The surface that this nanobody covered on beta-phosphoglucomutase, an enzyme from Chitinophagaceae, consists of an exposed helix face, the loops at either end of it and the tip of another helix. All structures and binding effects described here were inferred by computation, and none was observed in an experiment.

The target: MTIKKMKPAAVIFDLDGTLIDNNAYHIEAWKVFHDKINRPFSAEEYKTVFNGKINRDIFNYIFQKELPDADIDRYTEEKESLYRQLYAPHIQMIPGLTQLLDALMQAAIPMAIATSGLPANIEFMFDHLPIRKYFEVIVDATQIKKGKPDPEIFLTAAALMHANPAFCIAFEDSVAGVMSAKNAGMKVVALTTTHAQDDFNDPDLVIKDYSNLSIERLLEMINK

The starting nanobody: QVKLEESGGGLVQAGRSLRLSCAASEHLSSFALMGWFRQAPGKERESVAVINWEEDGTSYADSVKGRFTISRDNAKKTLYLQMNSLKPEDTAVYYCAAVYAGPYARLSWGQGTQVTVSS

Predicted complex (target, then binder):
Amino acid sequence: MTIKKMKPAAVIFDLDGTLIDNNAYHIEAWKVFHDKINRPFSAEEYKTVFNGKINRDIFNYIFQKELPDADIDRYTEEKESLYRQLYAPHIQMIPGLTQLLDALMQAAIPMAIATSGLPANIEFMFDHLPIRKYFEVIVDATQIKKGKPDPEIFLTAAALMHANPAFCIAFEDSVAGVMSAKNAGMKVVALTTTHAQDDFNDPDLVIKDYSNLSIERLLEMINK
Amino acid sequence: QVKLEESGGGLVQAGRSLRLSCAASEHLSSFALMGWFRQAPGKERESVAVINWEEDGTSYADSVKGRFTISRDNAKKTLYLQMNSLKPEDTAVYYCAAVYAGPYARLSWGQGTQVTVSS
């Protein structure tokens, strides 16, 4: 009799810095935005304050007040349309991602996206990369009240997947996102696309990209 | 939408016990998942204990394993958290959360109950 390992109940991916290595282009779009409002900006501020956050939280931080929805919408379109323009000729998946997605699909492990991004950015990615078929559930910023590091977005994804968070694996690149998934009670794989390993608070695994990640490793994380 | 109401918080000395209750406005079989979460001052809300309705499985944060026990009473529509050997670092607002079963899964939170553990 062979001892059967439990599979993850779901695997949940962040988008920015996790499916696509795009944070440099977000940084450039934010730099342009800050120049227009004569506010200093740095890659370090992006990494510590903006990365993984929803735009409402970011703009309220930039302007030091709670902004009206109309202002949030206008600033969002200004910044995000520039991001899409800058990134479009460079968009590609992080190395090894397709192989992992194929392996998860063949193992009948359901997959979701949990992103602080907005529908227009999600559709931008899917228009350029043929990966929509892998994701059963997509949770975006419009479906939550509190952004990362609050666990809400990952709990919402798990609920829509009918999965107990304790048996879910989250993939994240941001400090806020790793905290969000851990706060939801999930196992977390952190990617070093944006941050160094030491920046994260207690991820279960740290990887550079997906090239050497096997399903067997994910099974070990859930069954330990 | 379900109403969740937490009770049983208060001020307690380290090493002592409290039991939190979460009364739901619906039968607990309506939910795929229920749990206790907490938010300490200056920190984010984090999972404490989760119970899966269909498989009766429980899980706990490492910081509370062996000290805290999640349980439920279906007849009373109530979720419990038994908190033993309390430490000052357990000081937080404790929230009950529930996620509906079925294709329209929605997350609901209670209003929270304060637990303060003095040294």
């Amino acid at each position: 009799m062979t001892i059967k390992k439990m599979k993850p109940a779901a695997v949940i991916f962040d988008l920015d810095g996790t499916l696509i290595d795009n944070n440099a282009y977000h940084i450039e779009a934010w730099k342009v935005f800050h120049d227009k409002i004569n506010r200093p900006f740095s890659a370090e501020e992006y990494k510590t304050v903006f990365n993984g956050k929803i735009n409402r939280d970011i703009f309220n931080y930039i302007f030091q007040k709670e902004l009206p929805d109309a202002d949030i919408d206008r600033y969002t379109e200004e910044k995000e349309s520039l991001y899409r323009q800058l990134y479009a000729p460079h968009i590609q998946m992080i190395p090894g991602l397709t192989q992992l997605l194929d392996a998860l699909m063949q193992a009948a492990i359901p997959m979701a996206i949990a992103t602080s991004g907005l529908p227009a950015n999600i559709e931008f990615m899917f228009d350029h990369l043929p990966i929509r078929k892998y994701f059963e559930v997509i949770v975006d910023a419009t479906q939550i009240k509190k952004g990362k590091p609050d666990p809400e977005i990952f709990l919402t994804a798990a609920a829509l997947m009918h999965a107990n968070p304790a048996f879910c694996i989250a993939f994240e690149d941001s400090v806020a996102g790793v905290m969000s998934a851990k706060n939801a009670g999930m196992k977390v794989v952190a990617l070093t696309t944006t941050h160094a390993q030491d920046d994260f608070n207690d991820p279960d695994l740290v990887i550079k990209d997906y090239s050497n990640l096997s399903i067997e490793r994910l099974l070990e994380m859930i069954n330990k | 939408q379900v109403k969740l109401e937490e009770s049983g918080g208060g001020l307690v000395q380290a090493g002592r016990s409290l039991r939190l209750s979460c009364a739901a406005s619906e039968h607990l079989s309506s939910f795929a998942l229920m749990g206790w979460f907490r938010q300490a001052p200056g920190k984010e809300r984090e999972s404490v204990a989760v119970i899966n309705w269909e498989e009766d499985g429980t899980s706990y944060a490492d910081s509370v394993k062996g000290r805290f026990t999640i349980s439920r009473d279906n007849a009373k529509k109530t979720l419990y958290l038994q908190m033993n050997s309390l430490k000052p670092e357990d000081t937080a607002v404790y929230y009950c959360a529930a996620v509906y079963a079925g294709p329209y899964a929605r997350l609901s939170w209670g209003q929270g109950t304060q637990v303060t553990v003095s040294s």

Residues are numbered sequentially along each chain, without an antibody numbering scheme. At the start, the binder's framework residues F37 and W109 rested against target L155 on the helix, while its R45 formed a salt bridge with target D150. CDR3 lay along the same helix, and CDR1 reached the following loop. Each trial applied one or more swaps to the working design, meaning the best binder so far.

The first trial combined L33I and L107K. In CDR1, the binder's L33 sat against target P165, and in CDR3 its L107 lay across target E152 and L155. My read on this pair was a probable loss in affinity. The variant had no dependable placement on the target, so its contacts could not be read. Lysine might have paired with E152, but it also put a charge beside the greasy L155, and isoleucine changed the shape at 33. Either could have been responsible.

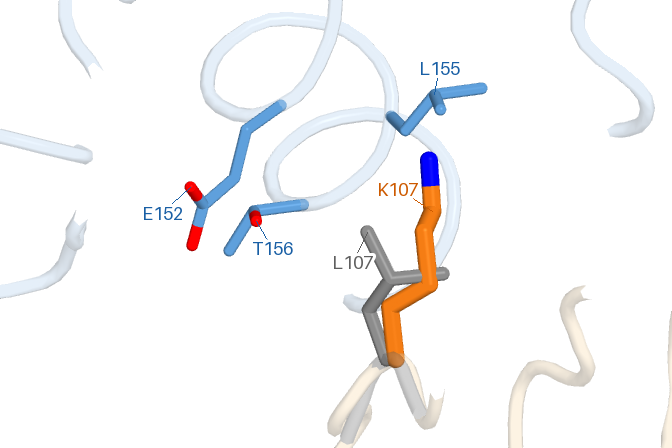
L107K near target E152, L155 and T156, with the old side chain in gray, the new one in orange and target residues in blue. The close-ups each come from a single predicted structure, whose polar contacts are dashed; the text follows the consensus of the predictions, so the two can differ.

Trial 2 made the swap S59D in CDR2, where the serine only grazed target N164 and A166. For this variant, binding probably deteriorated, and its position on the target was uncertain. Aspartate is costly to strip of water, and neither of those neighbors offered a positive charge in return, which may explain the loss.

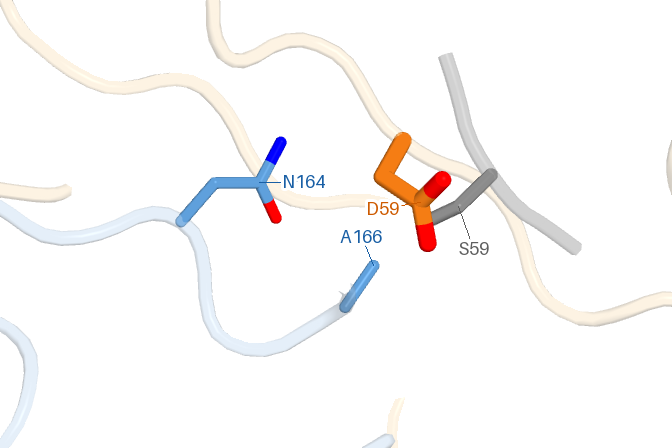
S59D beside target N164 and A166.

Trial 3 paired G57E in CDR2 with V99F in CDR3. The glycine had no consistent contact, while the valine touched target A159. Against the working design, this variant was predicted to bind tighter, and both swaps were carried forward. E57 now leaned on target F167, and F99 spanned L155 and A159, although the binder's F37 lost touch with target P151. Both larger side chains plausibly covered more nonpolar surface, but their shares of the gain could not be separated.

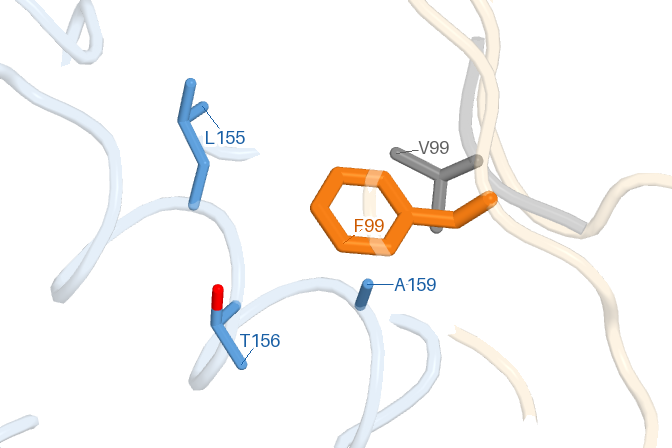
V99F with target L155, T156 and A159.

Trial 4 brought together A32L, L33S and A101I. The two alanines, in CDR1 and CDR3, brushed target H162, and L33 rested on P165. I read the result as a probable large loss in affinity. No convincing arrangement of the complex emerged. Serine would have left much of the proline ring uncovered, though crowding near H162 by the enlarged side chains was also possible.

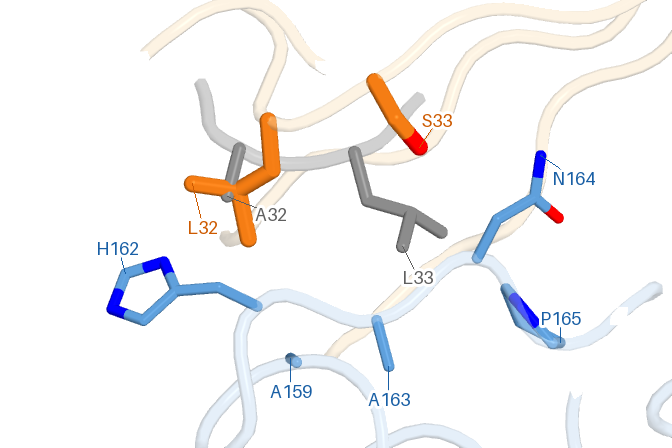
A32L and L33S along the target's A159 and H162 to P165.

Trial 5 tested L33Q alone, again changing the leucine that met target P165. Binding probably deteriorated sharply, and the variant could not be placed reliably. With no other swap involved, this loss belonged to position 33. Glutamine is not far from leucine in size but ends in a polar amide, which suggested that the proline was better served by a hydrocarbon partner.

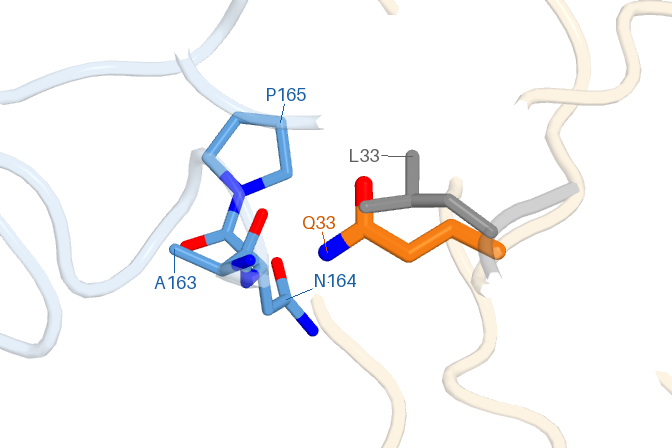
L33Q facing target A163, N164 and P165.

Trial 6 was A101S, at the CDR3 alanine that lightly touched target H162. This variant and the working design were predicted to bind about equally, so the alanine stayed. The serine made no lasting contact with the target. Apparently the position was peripheral enough that an added hydroxyl mattered little.

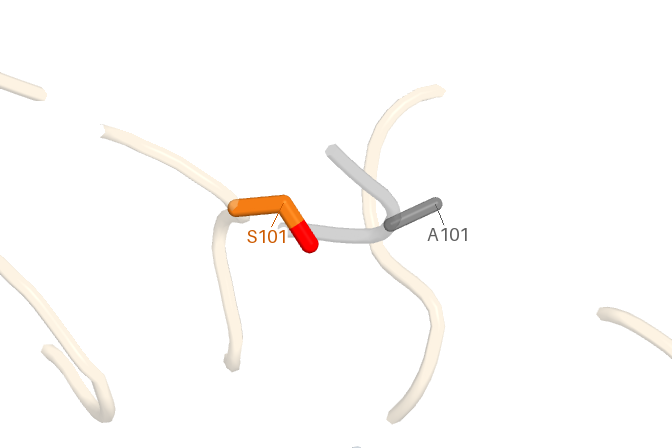
A101S, with no target residue close enough to be drawn.

Trial 7 combined L33Y, N52M and S59V. Besides L33 on target P165, this involved two CDR2 residues: N52 skimmed target N164, and S59 by now donated or accepted a hydrogen bond there. My read was a probable steep drop in affinity. The modelled complex was too uncertain to show new contacts. Valine could not have kept the serine's side-chain hydrogen bond, and tyrosine may have been too bulky at 33, but no single swap could be blamed.

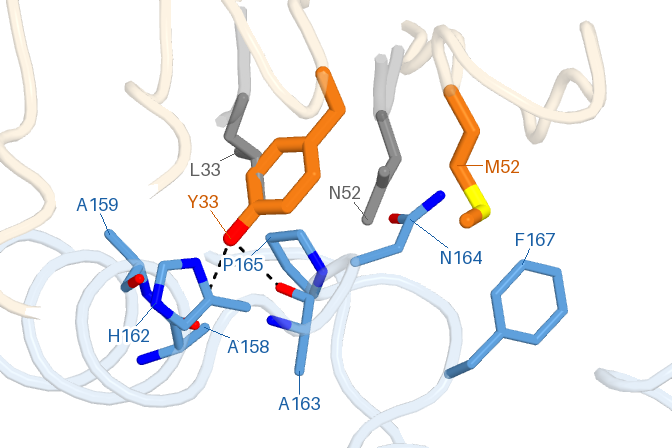
L33Y and N52M near target H162, N164, P165 and F167.

Trial 8 made the swap Y100N in CDR3, where the tyrosine had no regular contact with the target. Binding probably improved, and N100 joined the working design. The asparagine did not engage the target either, but its neighbor F99 traded target L155 for L160. The contacts did not really explain the gain, though a change in the loop's preferred shape was one possibility.

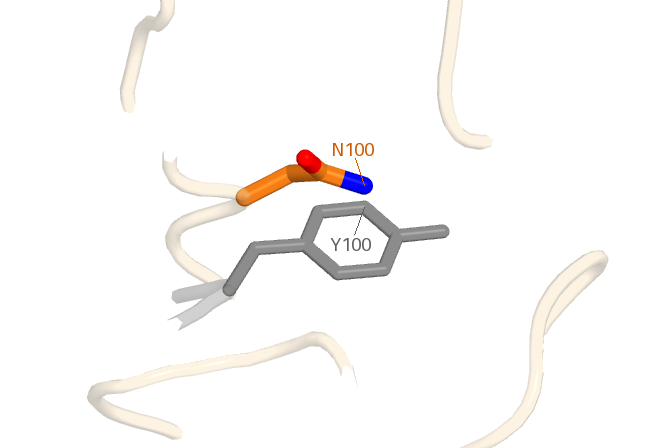
Y100N, with no target residue near enough to appear.

Trial 9 combined L33I, V50I and S59N. At this stage L33 touched target A159 and P165, V50 in CDR2 grazed N164 and P165, and S59 was hydrogen-bonded to N164. Compared with the working design, the variant was expected to bind far more weakly. I33 touched N164 and P165, I50 pressed on P165, and N59 lay against A166 without the hydrogen bond. Target L160 passed from the binder's F99 to its A105. The lost hydrogen bond or the lost reach from 33 to A159 may have mattered, and keeping P165 covered was evidently not enough.

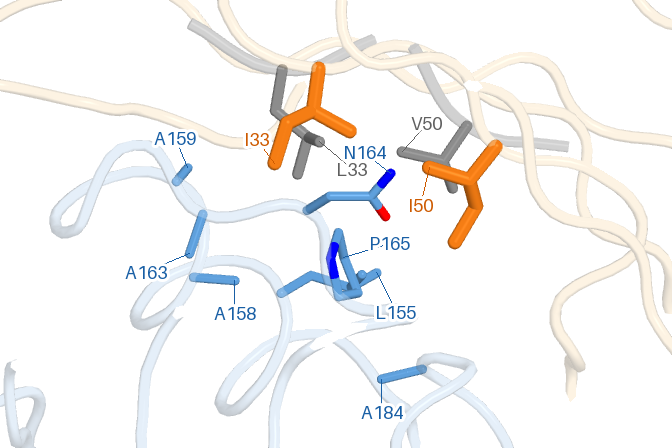
L33I and V50I around target A159, N164 and P165.

Trial 10 changed neighbors in CDR3 with R106A and L107Q. The arginine hydrogen-bonded to the backbone of target T142 and lay against Q143, while the leucine covered E152 and L155. I read this as a probable loss in affinity. A106 fell out of contact, and F99 moved from target L160 back to L155. Q107 hydrogen-bonded to target E152, T156 and the Q143 backbone, but no longer covered L155. Such bonds largely replace ones made with water, so they may not have repaid the contacts given up.

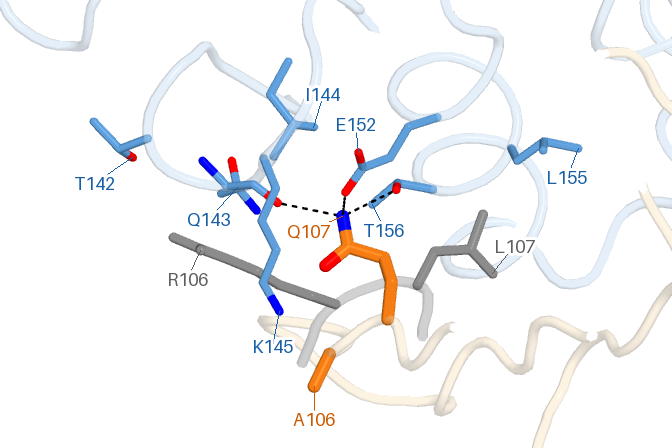
L107Q and R106A with target T142, Q143, E152, L155 and T156.

Trial 11 introduced E54R, E57S and R106Y. In CDR2, E54 lay against target H162 and hydrogen-bonded to it, and E57 touched F167. R106 still reached T142 and Q143. Binding probably deteriorated a great deal, and no trustworthy placement was found. Arginine reversed the charge beside the histidine, and serine was probably too short to reach F167, but the cause remained unresolved among the three swaps.

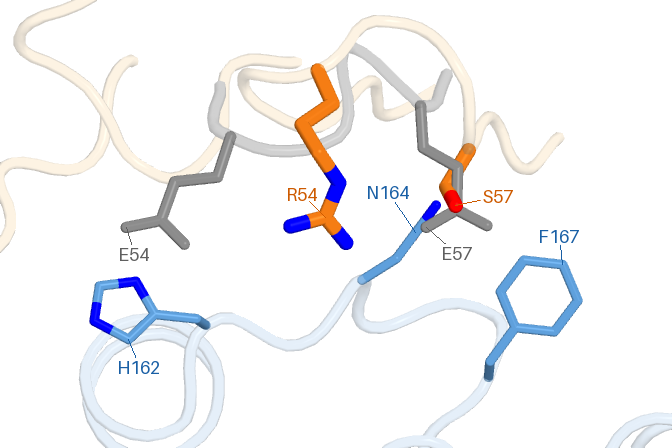
E57S and E54R near target H162, N164 and F167.

Trial 12 tried R106Q by itself, replacing the arginine that contacted target T142 and Q143. The variant was predicted to bind about as well as the working design, which kept its arginine. Glutamine gave up those contacts and merely brushed target K145. They therefore looked dispensable, which pointed toward L107Q as the likelier problem in trial 10, without proving it.

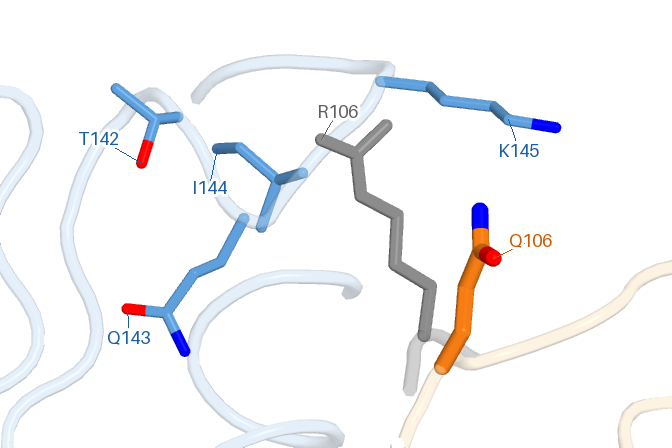
R106Q alongside target T142 to K145.

Trial 13 combined A32Y, W53P and L107I. A32 only skimmed target A159 and H162, W53 in CDR2 had no stable contact, and L107 lay on E152 and L155. My read was a probable large gain in affinity, and all three swaps were kept.

The binder shifted on the target. Y32 settled against H162 and A163 and hydrogen-bonded to the A163 backbone, I107 covered L155 and A159, and P53 stayed out of contact. L33 gained target N164, F99 exchanged L160 for P165, and A105 picked up L160, while S59 lost its hydrogen bond to N164. Tyrosine may have anchored the target's loop while isoleucine fitted the helix, and proline could have stiffened CDR2, but none was tested alone.

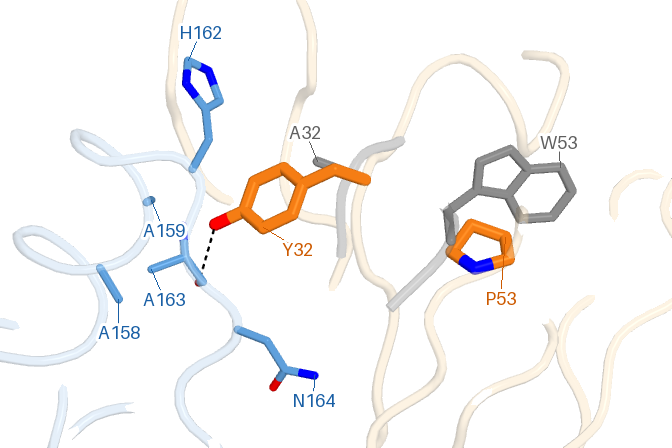
A32Y and W53P with target A159, H162, A163 and N164.

Trial 14 made the single swap F99L, at a phenylalanine that now bridged target L155, A159 and P165. Binding probably deteriorated severely. The leucine only just reached L155, and I107 lost A159. New contacts from Y32 to target A159 and from A101 to H162 did not compensate. Hydrophobicity alone seemed insufficient here, since leucine, like the original valine, lacked the ring's reach across the patch.

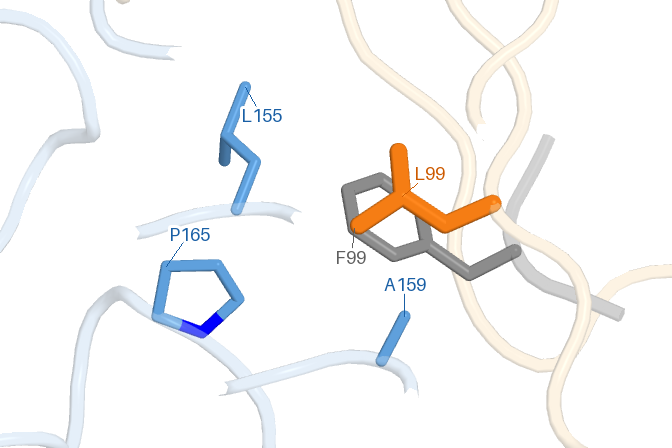
F99L with target L155, A159 and P165.

Trial 15 paired E57K with I107T. The glutamate rested on target F167, and the isoleucine on L155 and A159. Relative to the working design, the variant was predicted to bind much more weakly, with no well-defined position on the target. Threonine kept isoleucine's branching but was smaller and more polar, plausibly a poor match for those nonpolar partners. The charge reversal at 57 could also have contributed.

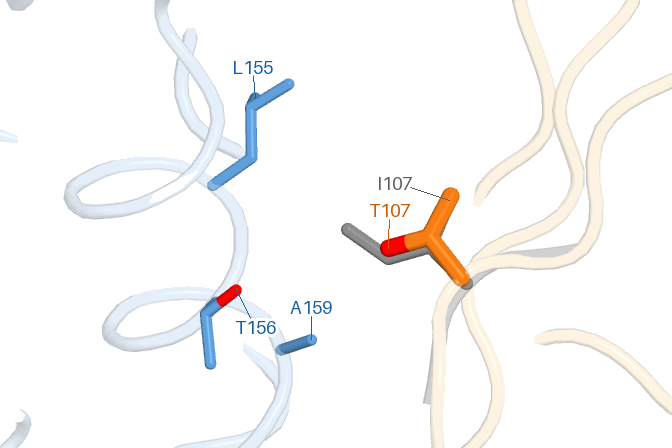
I107T beside target L155, T156 and A159.

The best design overall came from trial 13 and carried A32Y, W53P, G57E, V99F, Y100N and L107I. It was predicted to bind far better than the starting nanobody, with a confidently modelled interface.

Its sequence: QVKLEESGGGLVQAGRSLRLSCAASEHLSSFYLMGWFRQAPGKERESVAVINPEEDETSYADSVKGRFTISRDNAKKTLYLQMNSLKPEDTAVYYCAAFNAGPYARISWGQGTQVTVSS

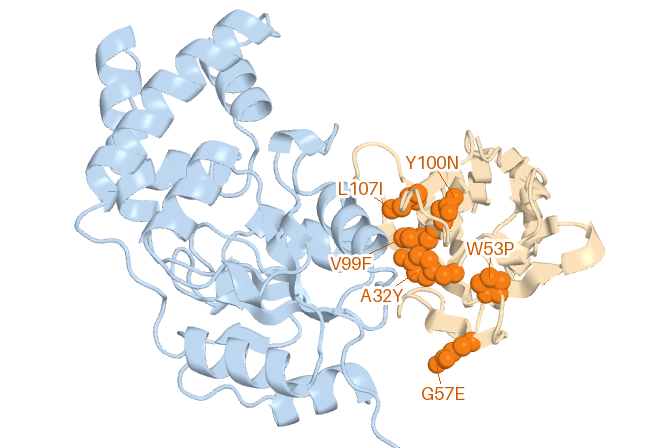
The whole final complex, with the target in pale blue, the binder in pale orange and side chains that differ from the start as orange spheres.

The predictions favored a binder that covered the target's nonpolar patch of L155, A159 and P165 with well-fitted hydrophobic side chains. The clearest preferences were for phenylalanine over leucine at binder position 99, and for leucine over glutamine at 33. Isoleucine at 107, tyrosine at 32 against H162 and A163, and glutamate at 57 against F167 also belonged to the favored design, though each arrived with other swaps. The unedited framework supplied F37 and W109 on target L155, the R45 salt bridge to D150 and a backbone hydrogen bond from S47 to N183.

The same predictions argued against shrinking 99, putting aspartate at 59 or replacing L33, since every variant that changed that leucine fared worse. Polar or charged residues at 107 also appeared only in losing combinations, even when they added hydrogen bonds. Positions 101 and 106 tolerated serine and glutamine respectively, with no predicted gain.